Designing a nanobody against a bacterial HipA N-terminal subdomain 1 domain-containing protein

A protein surface that mixes nonpolar and charged side chains makes competing demands on a binder. Covering the nonpolar groups is favorable, but it also strips water from nearby charges, which then need new partners. The site considered here, on a bacterial HipA N-terminal subdomain 1 domain-containing protein, poses this problem across β-strands, adjoining loops and a short stretch of helix.

The target sequence is: MKQAGIFVNDVFCGILTEDEEGFHFAYDKSYLERKDAAPVSPTMPLTQRQYDKEMMFPVFDGLIPEGWLLDIASSSWKINPRDRMSLLMACCKDCIGNISVKPMSHE

The starting binder is a nanobody with the sequence: DVQLQESGGGLVQAGGSLRLSCAASGSLSSYFYTGWWRQAPGKEREFVARIFFDGDTQLADSVKGRFTISIDSAENTLALQMNRLKPEDTAVYYCFAQGRFEYWGQGTQVTVSS

The predicted pose of the binder on its target:
Amino acid sequence: MKQAGIFVNDVFCGILTEDEEGFHFAYDKSYLERKDAAPVSPTMPLTQRQYDKEMMFPVFDGLIPEGWLLDIASSSWKINPRDRMSLLMACCKDCIGNISVKPMSHE
Amino acid sequence: DVQLQESGGGLVQAGGSLRLSCAASGSLSSYFYTGWWRQAPGKEREFVARIFFDGDTQLADSVKGRFTISIDSAENTLALQMNRLKPEDTAVYYCFAQGRFEYWGQGTQVTVSS
């Protein structure tokens, strides 16, 4: 199981989880209380707190570098390019736009 | 199942202090964050304070400078130190842990008299 905190404009937004059943995103309860809260994606509105998919959510997958940058990242970190969660956690601490990622190690 | 049990609630005069504790049956350090929420009569439950697995803390604006949150790893307890209490702080206080699932305590009543 891998987990990461998702921040929108430096505000803690929710938790992204990968496990045996796929990918799960849940908005944090305190984020939903904010009057200025924006959804992380138009396809993931605040009217639904929990989202589940078999594959990485497009909004987070789009943060991962592409092309020659992905080739360099996967070679340097020896991460399978298909392991989108590990790439996101390794590459996206200061991500494109207003979203950032804080990985959690579970030992 | 994780069990969370609050203690330390009670009646206190305005300006006083209380310390809430939350004992957990599982390790508190295994959650993404642990914290406190409260619910006043006739209001929705609201965020008070939390502490993340890496030690970072967040407090609601209404309690900043008055409340302090901490974890005692040796005792496996979450604590909320509440100073300079106001009647507006009167509520049931719930311990909360966020892992893969959400875990709630039963709540402890805090009443601040003027």
């Amino acid at each position: 199981m891998k987990q990461a905190g998702i921040f929108v404009n430096d505000v803690f937004c929710g938790i992204l989880t990968e496990d045996e059943e796929g990918f799960h995103f849940a908005y944090d309860k305190s984020y939903l209380e904010r009057k200025d809260a924006a959804p992380v994606s138009p396809t993931m509105p605040l009217t639904q707190r929990q989202y589940d998919k078999e594959m990485m959510f497009p909004v987070f997958d789009g943060l991962i570098p592409e092309g020659w940058l992905l080739d360099i990242a996967s070679s340097s970190w020896k991460i399978n390019p298909r392991d989108r969660m590990s790439l996101l956690m390794a590459c996206c601490k200061d991500c494109i736009g207003n979203i950032s990622v804080k990985p959690m190690s579970h030992e | 199942d994780v069990q969370l049990q609050e203690s330390g609630g009670g009646l206190v005069q305005a300006g006083g202090s209380l310390r809430l504790s939350c004992a957990a049956s599982g390790s508190l350090s295994s959650y993404f964050y642990t914290g406190w929420w409260r619910q006043a009569p006739g209001k929705e439950r609201e965020f008070v304070a939390r502490i993340f697995f890496d030690g970072d803390t967040q407090l609601a604006d209404s309690v900043k400078g008055r409340f302090t949150i901490s974890i005692d790893s040796a005792e496996n307890t979450l604590a909320l130190q509440m100073n300079r209490l106001k009647p507006e702080d009167t509520a049931v206080y719930y311990c909360f842990a966020q892992g893969r699932f959400e875990y709630w305590g039963q709540g402890t009543q805090v009443t601040v008299s003027s």

Residues are numbered sequentially along each chain, without an antibody numbering scheme, and the nanobody's binding loops are called CDR1, CDR2 and CDR3. All structures and outcomes below are computed predictions, untested by experiment. Each mutant is made from, and compared with, the best design so far, called the current lead.

1. The first mutation changes binder Ser30 to Lys in CDR1. The starting design has no reliable placement on the target, so no contacts can be assigned to the serine. The mutation is predicted to improve binding, and this mutant becomes the current lead. The complex now has a defined arrangement, although Lys30 only grazes target Met104. So slight a contact does not explain the gain.

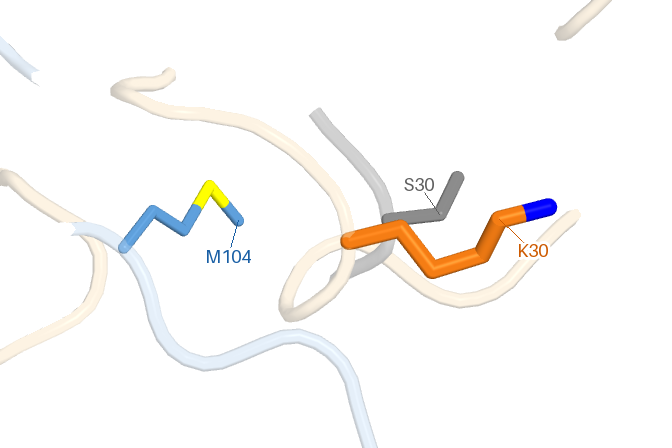
Binder Ser30 to Lys, with the old side chain in gray, the new one in orange and target Met104 in blue. Only one of the repeated predictions is pictured each time, with dashes for its possible hydrogen bonds; the discussion ignores those that don't recur across predictions.

2. Binder Phe32 to Asn replaces a CDR1 ring that rests against target Ala4, Gly5, Ile15 and Met104. Predicted affinity is about the same, and the lead keeps Phe32. The asparagine stays against Met104 and forms a hydrogen bond to target Gln3. Elsewhere, binder Phe52 gains contact with target Phe7 and Met104, and binder Glu102 pairs with target Lys29, while binder Gln98 leaves target Ile15 and binder Arg100 loses its salt bridge to target Asp19. The interface appears to rearrange so that gains offset losses.

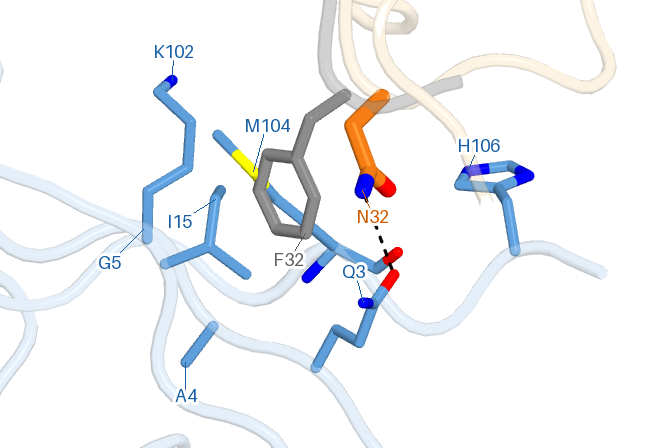
Binder Phe32 to Asn, among target residues including Gln3, Ala4, Gly5, Ile15 and Met104.

3. Binder Thr34 to Val exchanges a hydroxyl for a methyl group at a CDR1 position with no persistent target contact. The change is expected neither to help nor to hurt, and it is not carried forward. Valine also makes no lasting contact, and binder Phe47, in the framework, comes away from target Ser30. A replacement of similar size and shape probably matters little at a position that does not engage the target.

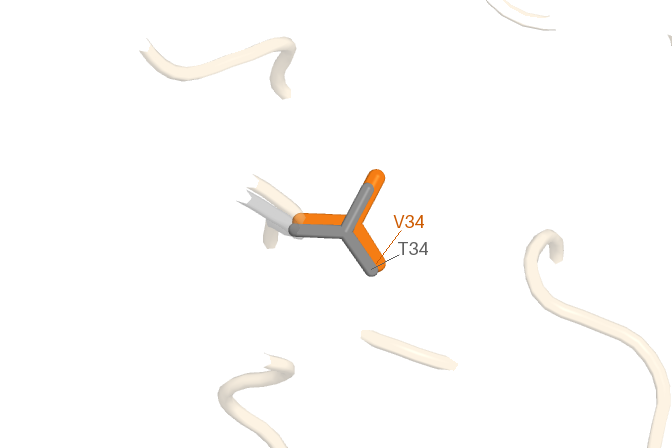
Binder Thr34 to Val, with no target residue near enough to be drawn.

4. Binder Phe32 to Ile puts an aliphatic side chain in place of the ring that covers target Ala4, Gly5, Ile15 and Met104. Predicted affinity falls steeply, so the lead stands. The mutant has no dependable position on the target. Because asparagine is tolerated here, loss of the ring alone cannot be the cause. Isoleucine branches at its β-carbon, next to the backbone, and that shape may crowd the site or distort the loop.

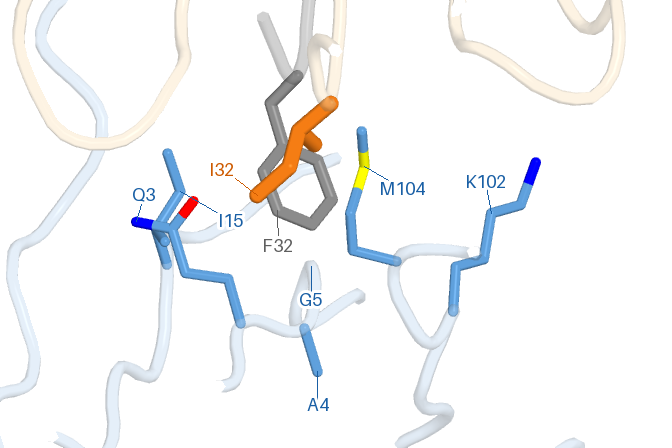
Binder Phe32 to Ile, shown with target Gln3, Ala4, Gly5, Ile15, Lys102 and Met104.

5. In CDR2, binder Phe52 to Leu alters a residue that lies against target Phe12. This mutation is predicted to impair binding and is set aside. The arrangement of the two proteins becomes uncertain, so leucine's contacts cannot be assigned. It plausibly gives up the fit between aromatic rings without offering another kind of interaction in return.

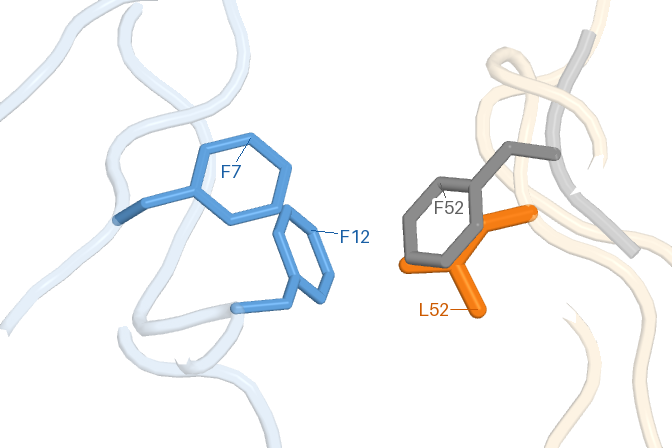
Binder Phe52 to Leu, beside target Phe7 and Phe12.

6. Binder Glu102 to Gln neutralizes a CDR3 side chain that forms a salt bridge with target Arg49. The change is predicted to destabilize the complex, and the lead retains Glu102. No trustworthy binding geometry emerges. Glutamine has nearly the size and shape of glutamate, which suggests that the negative charge is what this position contributes.

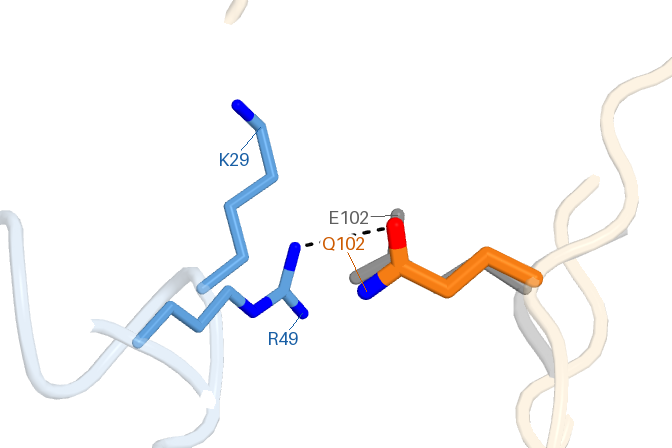
Binder Glu102 to Gln, with target Lys29 and Arg49.

7. Binder Asp54 to Glu lengthens, by one methylene group, a CDR2 side chain that is paired with target Lys102. Predicted affinity drops sharply, and the mutation is discarded. Although the charge is preserved, the nanobody can no longer be placed with confidence. The longer side chain may hold its carboxylate in an unsuitable spot, but there are no contacts to confirm this.

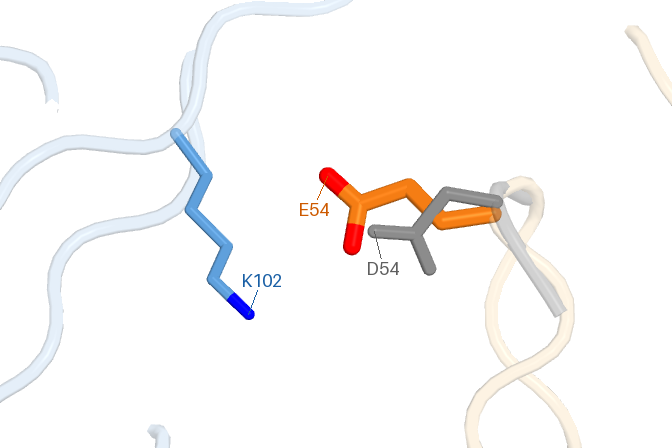
Binder Asp54 to Glu, next to target Lys102.

8. Binder Asp54 to Tyr replaces the same salt-bridge partner of target Lys102 with a neutral aromatic residue. Predicted binding is essentially unchanged, and Asp54 stays in the lead. Tyrosine lies against Lys102, and binder Glu102 gains a salt bridge to target Lys29. Meanwhile, binder Tyr33 loses its packing against target Asp28, and binder Phe47 and Arg50 lose contacts with target Ser30. Lysine has a hydrocarbon stem as well as a charged tip, so packing may partly substitute for charge pairing. The tolerance of tyrosine also argues against size alone as the trouble with glutamate.

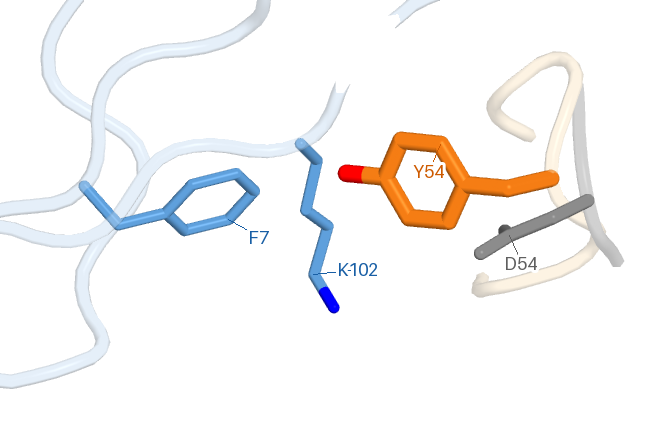
Binder Asp54 to Tyr, with target Phe7 and Lys102.

9. Binder Glu102 to Val puts a short, branched, nonpolar side chain where glutamate pairs with target Arg49. The mutation is expected to hurt binding severely and is not kept. The modelled complex has no settled arrangement. Like glutamine, valine lacks the charge, and its inability to form side-chain hydrogen bonds may account for the heavier penalty.

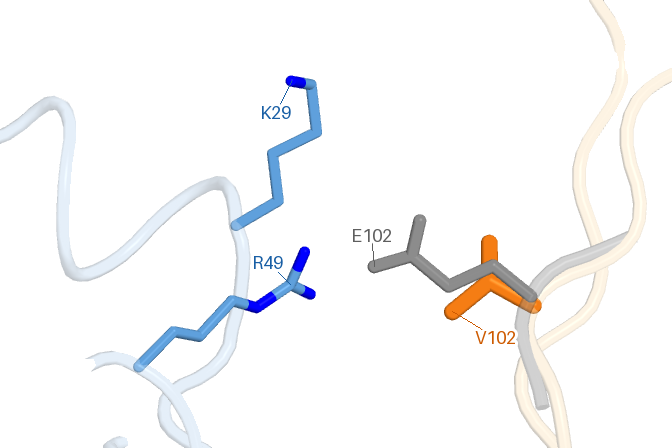
Binder Glu102 to Val, overlaid on the current lead's pose, with target Lys29 and Arg49.

10. Binder Phe52 to Asp replaces the CDR2 ring that touches target Phe12 with a small acidic group. Predicted affinity rises greatly, and this mutant, which also carries Lys30, becomes the current lead. Binder Asp52 forms a salt bridge with target Lys102, joining binder Asp54 and Asp56. Binder Phe32 now also lies against that lysine, binder Gln98 hydrogen-bonds to target Asp28, and binder Arg100 reaches target Thr17. In exchange, binder Tyr33 lets go of target Asp28, and binder Phe47 leaves target Ser30. Unlike leucine, aspartate supplies a new interaction, which probably helps seat the loops more favorably.

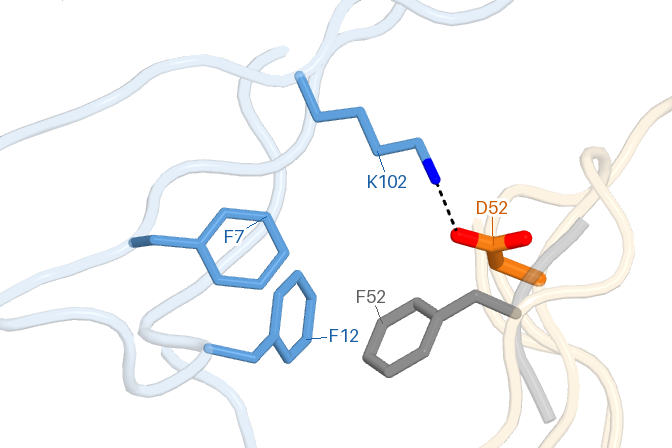
Binder Phe52 to Asp, with target Phe7, Phe12 and Lys102.

11. Binder Arg100 to Tyr changes a CDR3 residue that lies against target Thr17 and His24, hydrogen-bonds to that histidine and forms a salt bridge with target Asp19. The mutation is predicted to destabilize the complex considerably, so Arg100 is retained. Tyrosine still touches Thr17 and His24, but the salt bridge and hydrogen bond are gone. Covering this surface seems insufficient without the polar interactions of the guanidinium group.

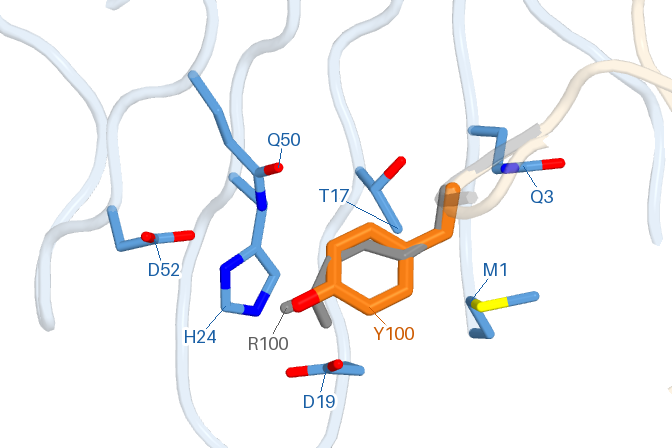
Binder Arg100 to Tyr, among target residues including Thr17, Asp19 and His24.

12. Binder Gln98 to Leu removes the amide from a CDR3 side chain that contacts target Ile15 and hydrogen-bonds to target Asp28. A large fall in predicted affinity follows, and the lead is unchanged. The mutant's placement is too uncertain to yield contacts. Leucine could suit Ile15, but its side chain cannot donate a hydrogen bond, so it may leave the Asp28 carboxylate shielded from water and short of a partner.

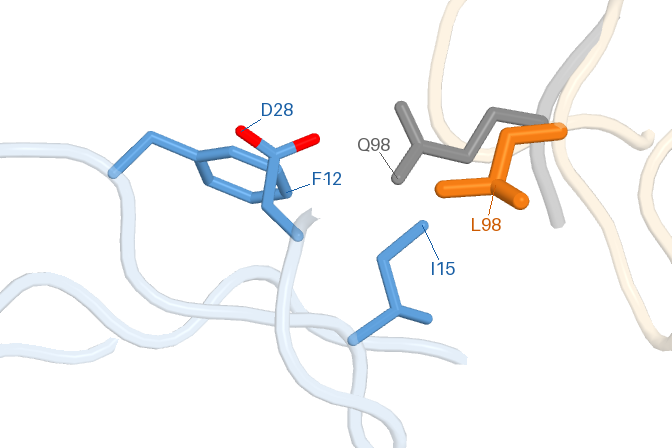
Binder Gln98 to Leu, superimposed on the current lead's pose, with target Phe12, Ile15 and Asp28.

13. Binder Glu102 to Asp shortens the acidic side chain that pairs with target Arg49. Predicted affinity holds roughly steady, and the lead keeps glutamate. Aspartate makes the same salt bridge. Taken with the glutamine and valine mutants, this suggests that charge matters more here than exact length.

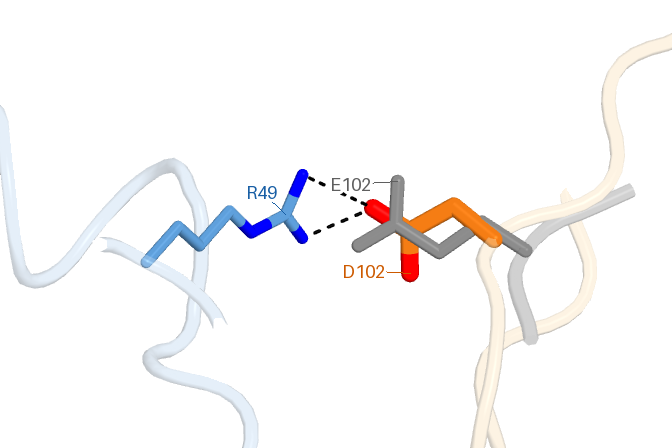
Binder Glu102 to Asp, beside target Arg49.

14. Binder Tyr31 to Thr replaces a CDR1 ring that only brushes target Met104. The mutation is predicted to impair binding greatly and is dropped. No well-defined complex results, and the tyrosine's marginal contact does not explain the loss. The ring may support the conformation of CDR1, or the β-branched threonine may disturb it.

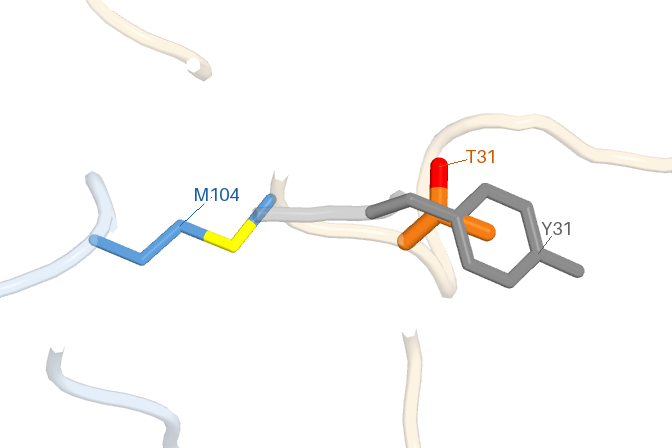
Binder Tyr31 to Thr, overlaid on the current lead's pose, with target Met104.

15. Binder Asp56 to Asn neutralizes another CDR2 residue that forms a salt bridge with target Lys102. There is little effect on predicted binding, and the lead remains as it is. Asparagine makes only glancing contact with the lysine. Binder Asp54 also loses its packing there, and binder Arg50 loses its hydrogen bond to target Ser30. With binder Asp52 and Asp54 still nearby, the charge at position 56 is probably dispensable.

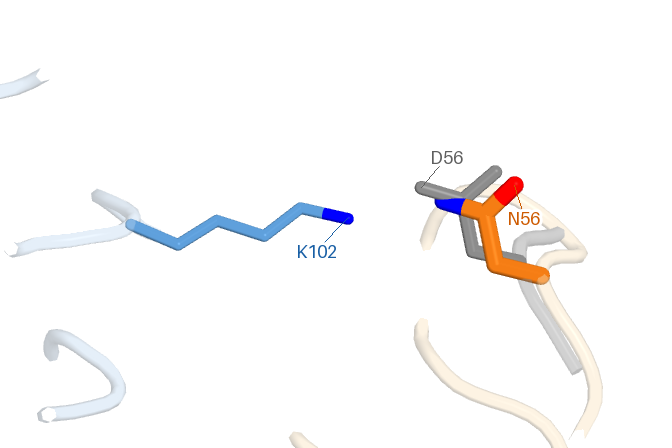
Binder Asp56 to Asn, with target Lys102.

16. Binder Phe32 to Tyr adds a hydroxyl to the ring that, in the current lead, contacts target Ala4, Gly5, Phe12, Ile15 and Lys102. The complex is predicted to be about as stable as before, so Phe32 stays. Tyrosine preserves these contacts except the one with Lys102. The ring appears to do much the same job, with no net benefit from the hydroxyl.

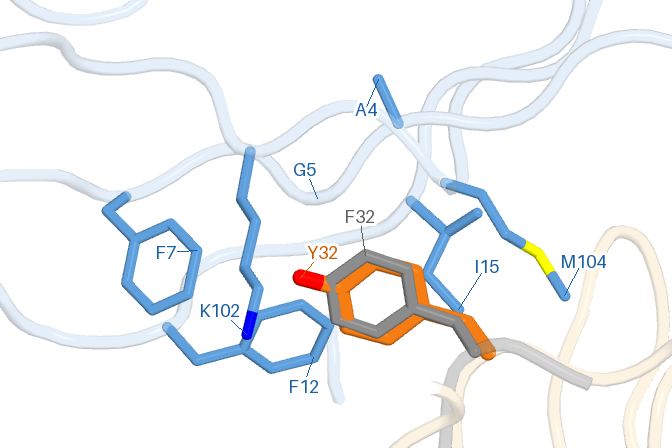
Binder Phe32 to Tyr, among target residues including Ala4, Gly5, Phe12, Ile15 and Lys102.

17. Binder Gly99 to Met introduces a long side chain at a CDR3 position that lightly touches target Gln3 and Ile15. This change is expected to hurt binding substantially and is not adopted. Methionine settles against target Met1 and Gln3, and binder Lys30 gains a backbone hydrogen bond to that glutamine. These added contacts do not account for the outcome. Glycine may allow a loop conformation or a close approach that methionine prevents.

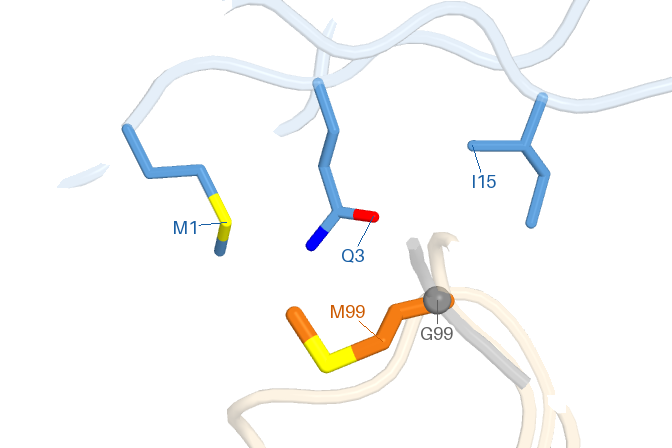
Binder Gly99 to Met, with target Met1, Gln3 and Ile15.

The best design overall is mutant 10, which carries Ser30 to Lys and Phe52 to Asp. It is predicted to bind far better than the starting nanobody, and its interface is modelled with confidence.

Its sequence is: DVQLQESGGGLVQAGGSLRLSCAASGSLSKYFYTGWWRQAPGKEREFVARIDFDGDTQLADSVKGRFTISIDSAENTLALQMNRLKPEDTAVYYCFAQGRFEYWGQGTQVTVSS

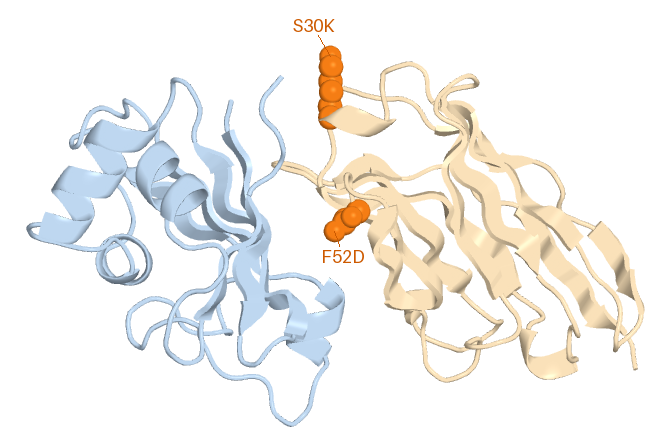
The whole final complex, with the target in pale blue, the binder in pale orange and the mutated binder side chains, Lys30 and Asp52, as orange spheres.

For this target, the predictions favor a binder that covers the nonpolar patch and supplies partners for the surrounding charges. Binder Phe32 covers target Ala4, Gly5, Phe12 and Ile15, with binder Tyr33 and Arg50 also against Phe12. Position 32 accepts tyrosine or, in the earlier lead, asparagine, but not isoleucine. Further modelled contacts, untested by mutation, join binder Arg50 to target Asp28 and Ser30, binder Trp37 to target Lys29 and Ser30, and binder Phe53 to target Lys102 and Met104.

Around target Lys102, the favored binder side chains are short and acidic, above all Asp52, although Tyr54 and Asn56 are each tolerated in the leads where they are tried. In CDR3, the predictions favor glutamine at 98 to hydrogen-bond with target Asp28, arginine at 100 to engage target Asp19 and His24, and either acidic residue at 102 to pair with target Arg49. They also favor binder Lys30, Tyr31 and Gly99, even though these make little contact. The changes to avoid are those that strip CDR3 of its charged or hydrogen-bonding groups, along with threonine at 31, methionine at 99 and the seemingly conservative Ile32, Leu52 and Glu54.